Redesigning a minibinder against a plant leucine-rich repeat domain

The target is a disease resistance R13L4/SHOC-2-like LRR domain-containing protein from the plant order Sapindales, and the sequence may represent just one domain of it.

Target sequence: MFTFNSIAKLKSLQILSIKQSGECSFALLQPLSDCPCPADLRLRGKIEKLPEDMHIILPNLEYLSLENSNFDDDPMPALEKMSNLVILDLHYDSYSGNRLICTAKGFPRLEILQLLVDELEEKQVEEGAMPRLRGLRIPEDLKSRIPERLISIPPPAEGE

Starting binder, 94 residues: MSEELRKVIKKYSKYRESPDAEVILEALEKFLEEAKVDSPEIKAELKEIVEDLEKRNRNHAYILLFKVEDVEVAIFITNDEDGKIGFLVIPFNN

The site lies near the target's N-terminus, where a strand running from Ile15 to Ser21 pairs with the binder's second strand. Beside it sit the target's Phe2, Phe4, Ile7 and Phe26, and the positively charged Arg42 and Arg44. Nothing here is measured: every structure and every effect on binding comes from computation. Each mutant is built on, and compared with, the best design so far, called the incumbent.

The first mutant puts isoleucine in place of His60 and histidine in place of Leu65, both on the binder's pairing strand. His60 touches target Ile15 and hydrogen-bonds to Ser17, while Leu65 lies against target Gln20 and Phe26. With these substitutions, the binder ends up binding worse in the prediction. Ile60 loses the hydrogen bond, and His65 keeps the backbone pairing but trades its side-chain partners for target Cys24. Either loss could be responsible.

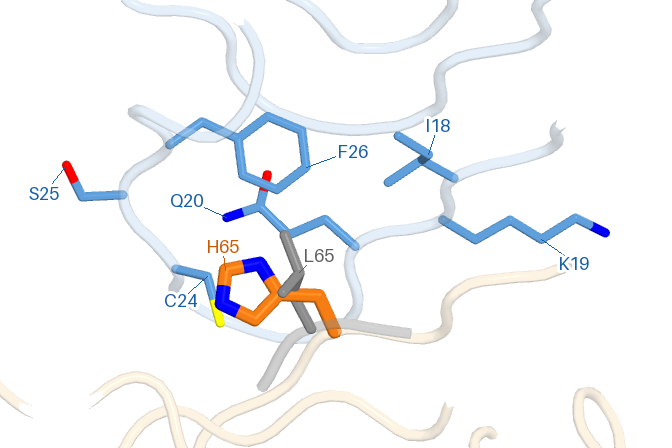
Histidine in place of Leu65 near target Gln20, Cys24 and Phe26, with the old side chain gray, the new one orange and target residues blue. The close-ups each come from a single predicted structure, whose polar contacts are dashed; a bond that most other predictions lack is treated as absent in the text.

Next come isoleucine in place of Glu41, a helix residue with no lasting target contact, and methionine in place of Asn59, a loop residue that hydrogen-bonds to target Ser12 and touches Leu13. Introducing them is predicted to leave binding intact. Ile41 only grazes target Ser21, and Met59 rests on Lys9, Ser12 and Leu13, perhaps making up for the lost hydrogen bond. The incumbent stays.

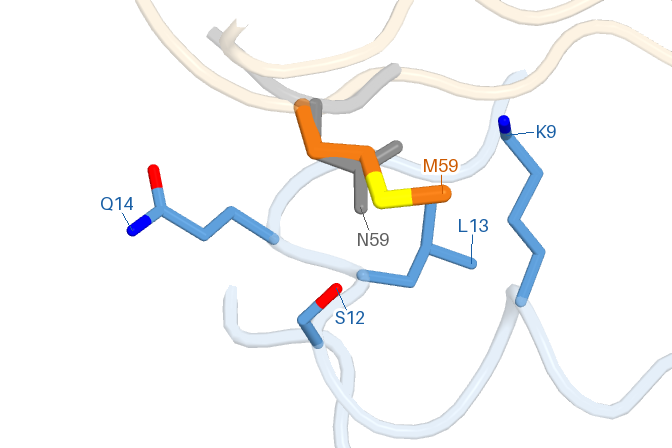
Methionine in place of Asn59, with target Lys9, Ser12, Leu13 and Gln14.

The binder's Glu45, on its third helix, forms salt bridges with target Lys19 and Arg44, and its Phe76, on the third strand, contacts target Phe4 and Ile7. For tyrosine in place of Glu45 and aspartate in place of Phe76, the computed call is that binding is down. Tyr45 leans on Arg44 without pairing charges, and Asp76 hydrogen-bonds to target Ser6. Removing the salt bridges and putting a charge beside a hydrophobic patch are both plausible costs.

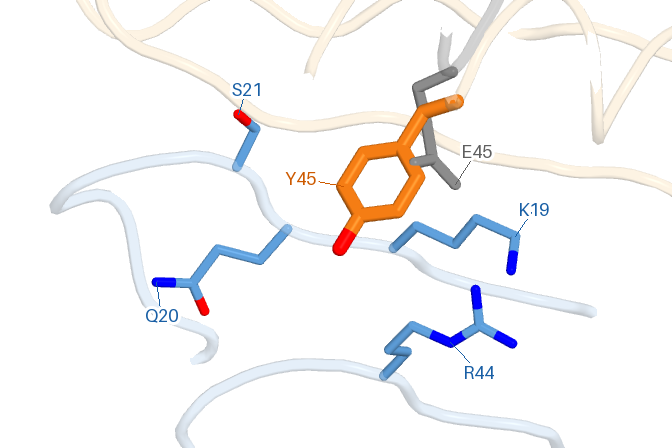
Tyrosine in place of Glu45, with target Lys19, Ser21 and Arg44.

Another mutant has phenylalanine in place of Leu64, which touches target Lys19 from the pairing strand, and alanine in place of Ile90, which touches target Phe2 from the fourth strand. Here predicted binding improves, and the mutant becomes the incumbent. Phe64 spans Lys19 and Ser21, while Ala90 has no steady contact in this structure. The broader ring may cover the target strand better, though the smaller alanine could also contribute.

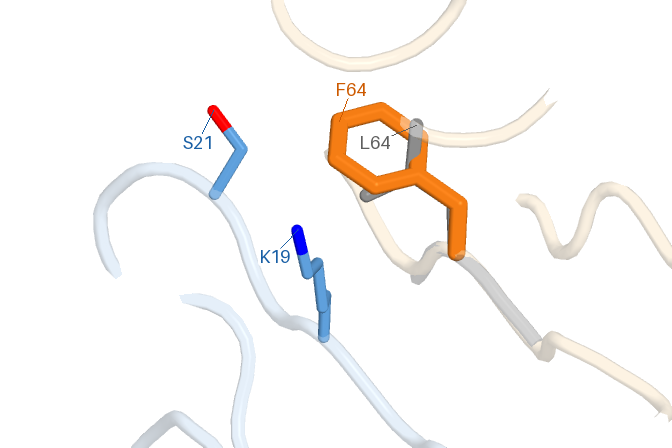
Phenylalanine in place of Leu64, with target Lys19 and Ser21.

Histidine in place of Glu45, the partner of target Lys19 and Arg44, now accompanies glutamate in place of Tyr62, which lies across target Ser17 and Lys19. The modelled consequence is greatly weakened binding. His45 makes no lasting contact, and Glu62 touches only Ser17. Lys19 thus loses both a countercharge and an aromatic neighbor, and the new glutamate apparently replaces neither.

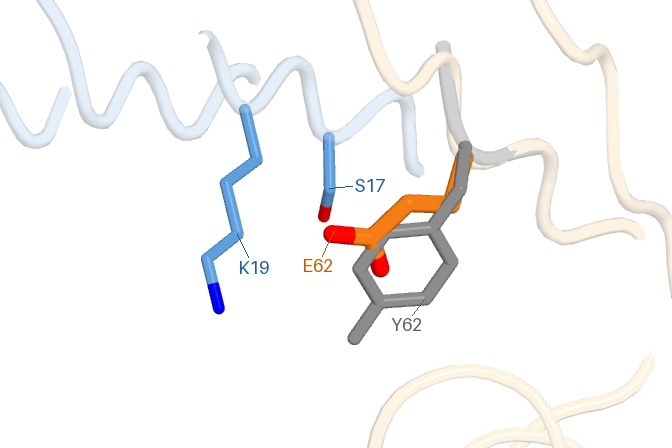
Glutamate in place of Tyr62, with target Ser17 and Lys19.

From the middle of the pairing strand, the binder's Ile63 reaches target Phe4, Leu16 and Ile18, while its Pro91 just brushes target Phe2. Relative to the incumbent, tyrosine in place of Ile63 with leucine in place of Pro91 makes the predicted interaction weaker. Tyr63 touches Phe2 and Ile18 but leaves Phe4 and Leu16, and Leu91 finds no partner. The large polar-tipped ring may fit this hydrophobic spot poorly.

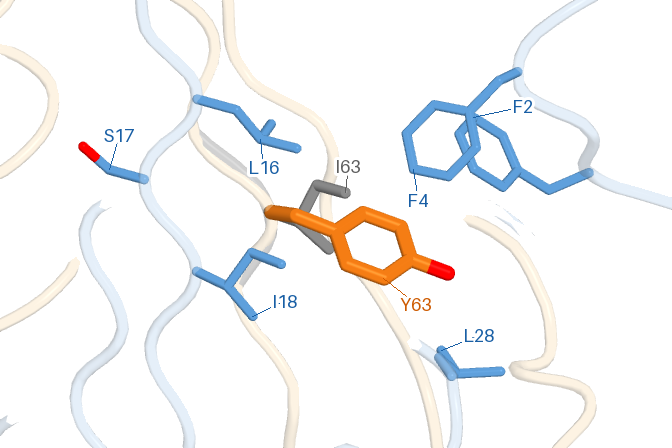
Tyrosine in place of Ile63, with target Phe2, Phe4, Leu16 and Ile18.

The next mutant carries lysine in place of both Glu45 and Ile63, which respectively meet the target's Lys19 and Arg44 and its hydrophobic cluster. The binder ends up with far worse predicted binding. No reliable bound arrangement emerges, so new contacts cannot be described. Chemistry suggests repulsion at position 45 and a costly buried charge at 63.

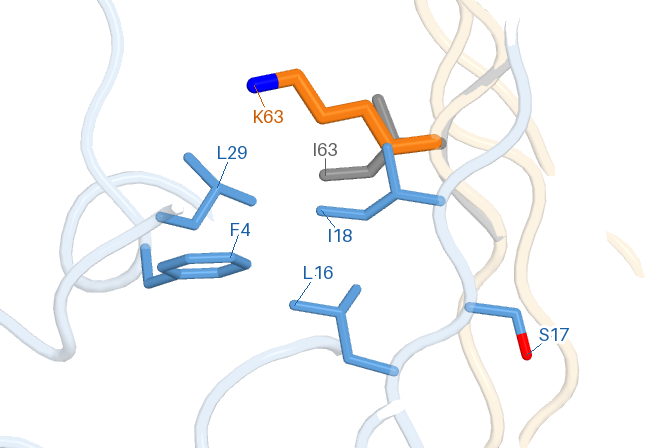
Lysine in place of Ile63, with target Phe4, Leu16 and Ile18.

Alanine in place of the salt-bridging Glu45 is then combined with histidine in place of Leu65 and asparagine in place of Phe76. In the incumbent, Leu65 contacts target Gln20, Cys24 and Phe26, and Phe76 contacts target Phe2 and Ile7. Introducing all three is expected to lower binding sharply. Ala45 hardly reaches Lys19, His65 keeps Gln20 and Phe26, and Asn76 hydrogen-bonds to the backbone of target Thr3. That bond probably cannot repay the lost charge pairing and hydrophobic contact.

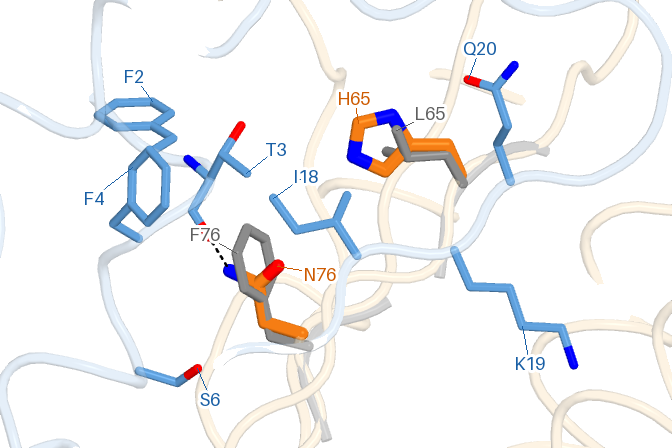
Histidine in place of Leu65 and asparagine in place of Phe76, with target Phe2, Phe4, Ile18 and Gln20.

Now consider glutamate in place of Asp52, valine in place of Asn59 and phenylalanine in place of Tyr62. Asp52 has no regular target contact, Asn59 hydrogen-bonds to target Ser12, and Tyr62 covers target Ser17 and Lys19. The computed call is that binding is up, making this the incumbent. Glu52 still has no partner and Phe62 keeps the tyrosine's contacts. Val59 nestles against Ser12 and Leu13 and gains a backbone hydrogen bond to target Gln14. A snugger loop may help, but no substitution can be credited alone.

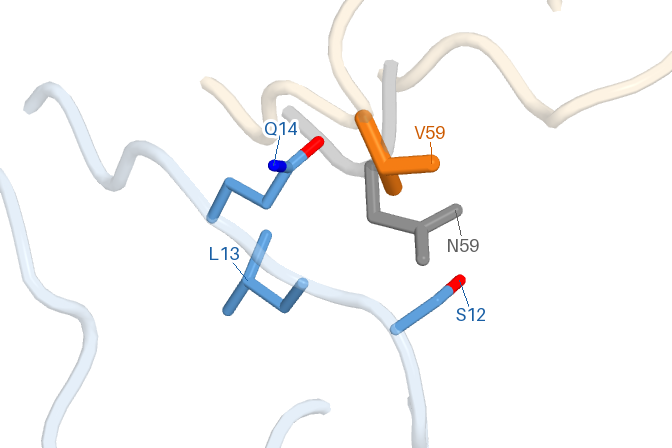
Valine in place of Asn59, with target Ser12, Leu13 and Gln14.

The following mutant has methionine in place of Arg58, tyrosine in place of Phe66 and glutamate in place of Ala90. Arg58 rests on target Gln14 and Ile15, Phe66 skims Ser21 and Cys24, and Ala90 now touches Met1 and Phe2. Predicted binding worsens. Met58 and Tyr66 keep their predecessors' contacts, but Glu90 turns to hydrogen-bond with target Ser6. A charge may be unwelcome beside Phe2, and losing the arginine near target Asp40 could also matter.

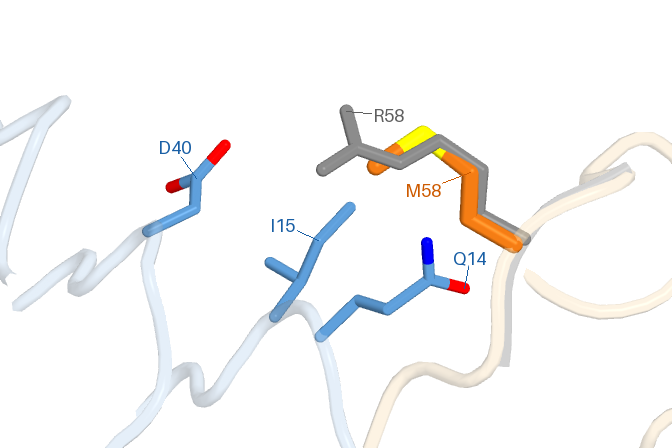
Methionine in place of Arg58, with target Gln14, Ile15 and Asp40.

Leucine then goes in place of both Phe76, which touches target Phe2, Ile7 and Leu10, and the loop residue Phe92, which touches target Phe2 and Phe4. The modelled consequence is preserved binding, and the incumbent stays. Leu76 contacts target Ser6 and Ile7, while Leu92 only brushes Met1, Phe2 and Ser25. Smaller hydrophobic side chains seem tolerable here, unless a gain and a loss cancel.

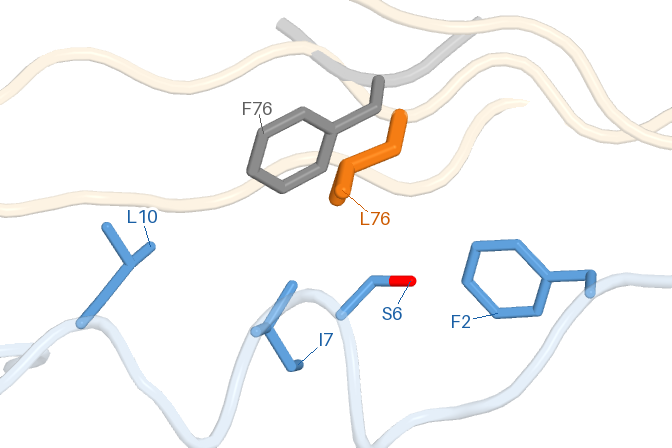
Leucine in place of Phe76, with target Phe2, Ser6, Ile7 and Leu10.

At the interface's edges, the binder's Arg56 touches target Ile15 near the like-charged Arg42, its Lys67 touches target Cys24, and its Glu81 hydrogen-bonds to target Ser12. Histidine in place of Arg56, phenylalanine in place of Lys67 and histidine in place of Glu81 make the predicted interaction neither stronger nor weaker. Phe67 keeps Cys24, and both histidines make only glancing contact. Any relief from repulsion may be offset by lost contacts, and nothing is carried forward.

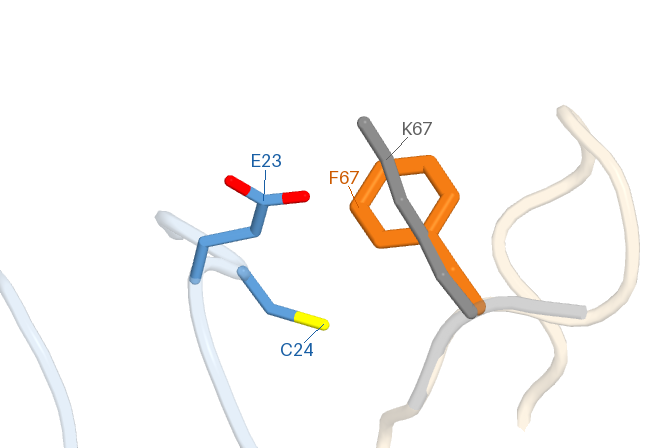
Phenylalanine in place of Lys67, with target Glu23 and Cys24.

Asparagine in place of Arg58, which lies on target Gln14 and Ile15, comes with isoleucine in place of Phe62, which lies on target Ser17 and Lys19. The binder ends up binding worse, by prediction. Asn58 hydrogen-bonds to Gln14 but leaves Ile15, and binder Val59 loses its extra backbone bond to Gln14. Ile62 keeps both partners, though it may cover them less well than a flat ring.

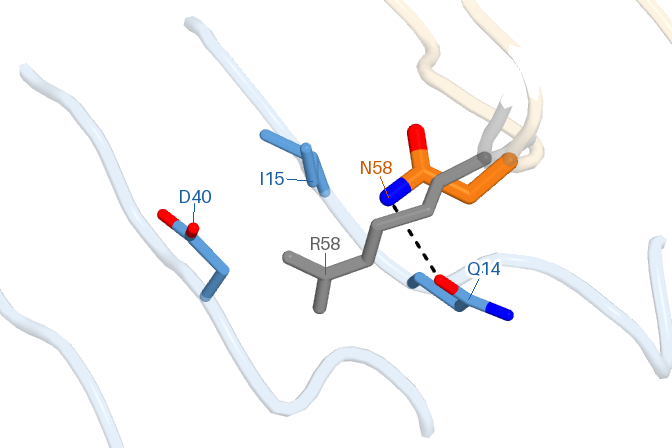
Asparagine in place of Arg58, with target Gln14, Ile15 and Asp40.

Glycine in place of Lys36, a loop residue without steady target contact, is paired with leucine in place of Phe76, the neighbor of target Phe2, Ile7 and Leu10. Introducing them is predicted to raise binding, and this mutant becomes the incumbent. Leu76 keeps Phe2 and Ile7, Gly36 makes no contact, and binder Lys67 gains a hydrogen bond to the backbone of target Glu23. These contacts do not clearly explain the gain. Leu76 also appeared in a neutral mutant, so its effect may depend on what accompanies it.

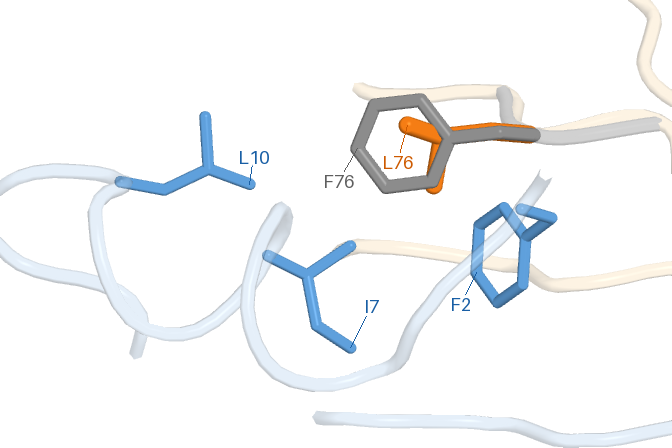
Leucine in place of Phe76, with target Phe2, Ile7 and Leu10.

The binder's Ala90 and Phe92 both contact target Phe2, and Phe92 also meets Phe26. For methionine in place of Ala90 and tyrosine in place of Phe92, the computed call is that binding is down. Both keep Phe2, but Tyr92 leaves Phe26, and hydrogen bonds from binder Lys67 and Glu72 to target Glu23 and Ser25 disappear. The added bulk may shift this end of the interface.

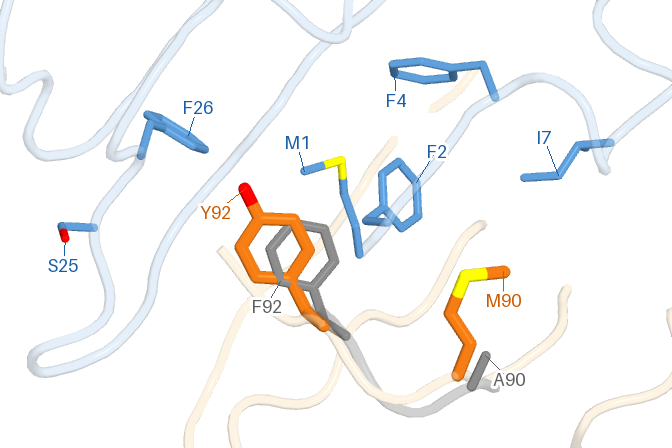
Methionine in place of Ala90 and tyrosine in place of Phe92, with target Phe2, Ser25 and Phe26.

A further mutant has alanine in place of Val59, which touches target Ser12 and Leu13, and leucine in place of Glu81, which hydrogen-bonds to Ser12. Predicted binding holds, and the incumbent stays. Ala59 loses the side-chain contacts but retains its backbone bonds to target Gln14 and Ile15, while Leu81 skims Ser12. Binder Glu45 also loses its bridge to target Lys19, though not to Arg44. At position 59, the backbone appears to matter more than the side chain.

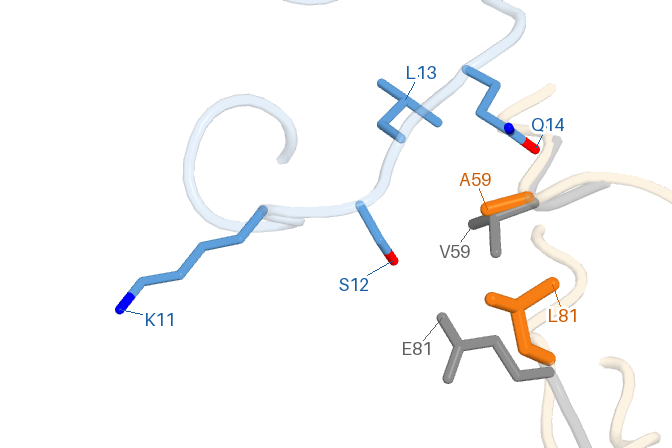
Alanine in place of Val59 and leucine in place of Glu81, with target Ser12, Leu13 and Gln14.

Tyrosine also goes in place of both Glu45, bridged to target Lys19 and Arg44, and Ala61, whose backbone pairs with target Ile15 and Ser17. The modelled consequence is greatly weakened binding. Tyr45 merely rests on Lys19. Tyr61 reaches target Leu10 and Leu13, but binder Phe62 loses Lys19 and the hydrogen bonds to target Glu23 and Ser25 vanish. The missing charge probably hurts, and the ring at 61 may crowd the interface.

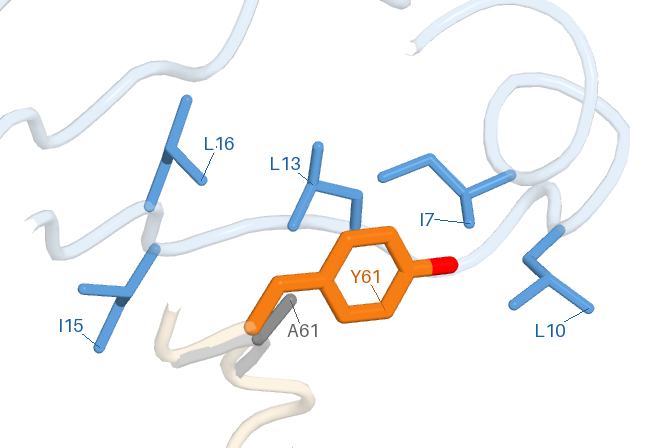
Tyrosine in place of Ala61, with target Ile7, Leu10, Leu13 and Ile15.

The best design is therefore the incumbent carrying Gly36, Glu52, Val59, Phe62, Phe64, Leu76 and Ala90. It is predicted to bind far better than the start, with a confidently modelled interface.

Final binder: MSEELRKVIKKYSKYRESPDAEVILEALEKFLEEAGVDSPEIKAELKEIVEELEKRNRVHAFIFLFKVEDVEVAILITNDEDGKIGFLVAPFNN

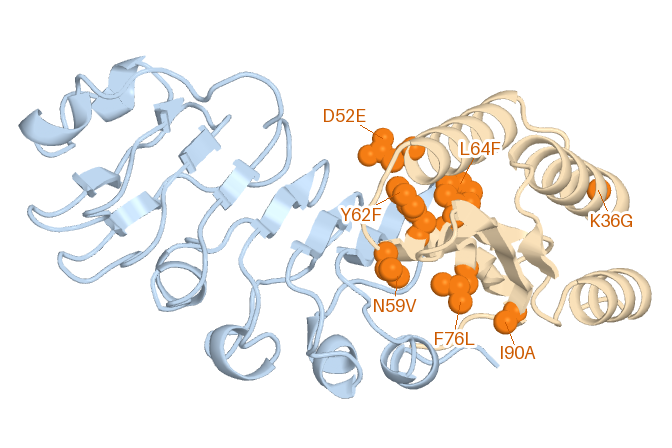
The final complex, with the target pale blue, the binder pale orange and side chains that differ from the start as orange spheres.

For this target, the predictions favor a binder whose residues 59 to 65 pair backbones with target Gln14 to Ser21. Along that stretch they favor isoleucine at 63 against target Phe2, Phe4, Leu16 and Ile18, leucine at 65 against Phe26, aromatic rings at 62 and 64 over Lys19, histidine at 60 beside Ser17, and alanine at 61. Around it, they favor glutamate at 45 facing target Lys19 and Arg44, since every mutant replacing it fares worse, and arginine at 58, which bridges to target Asp40 in the final structure. The target's Phe2 patch suits hydrophobic side chains at binder positions 76 and 92 and a small one at 90, while positions 56, 59, 67 and 81 look tolerant.

The predictions argue against losing the charge at 45, placing polar or charged groups at 63, 65 or 76, and enlarging 61 or 90. Because substitutions always came in groups, each of these preferences is an inference, best supported where it recurs across mutants.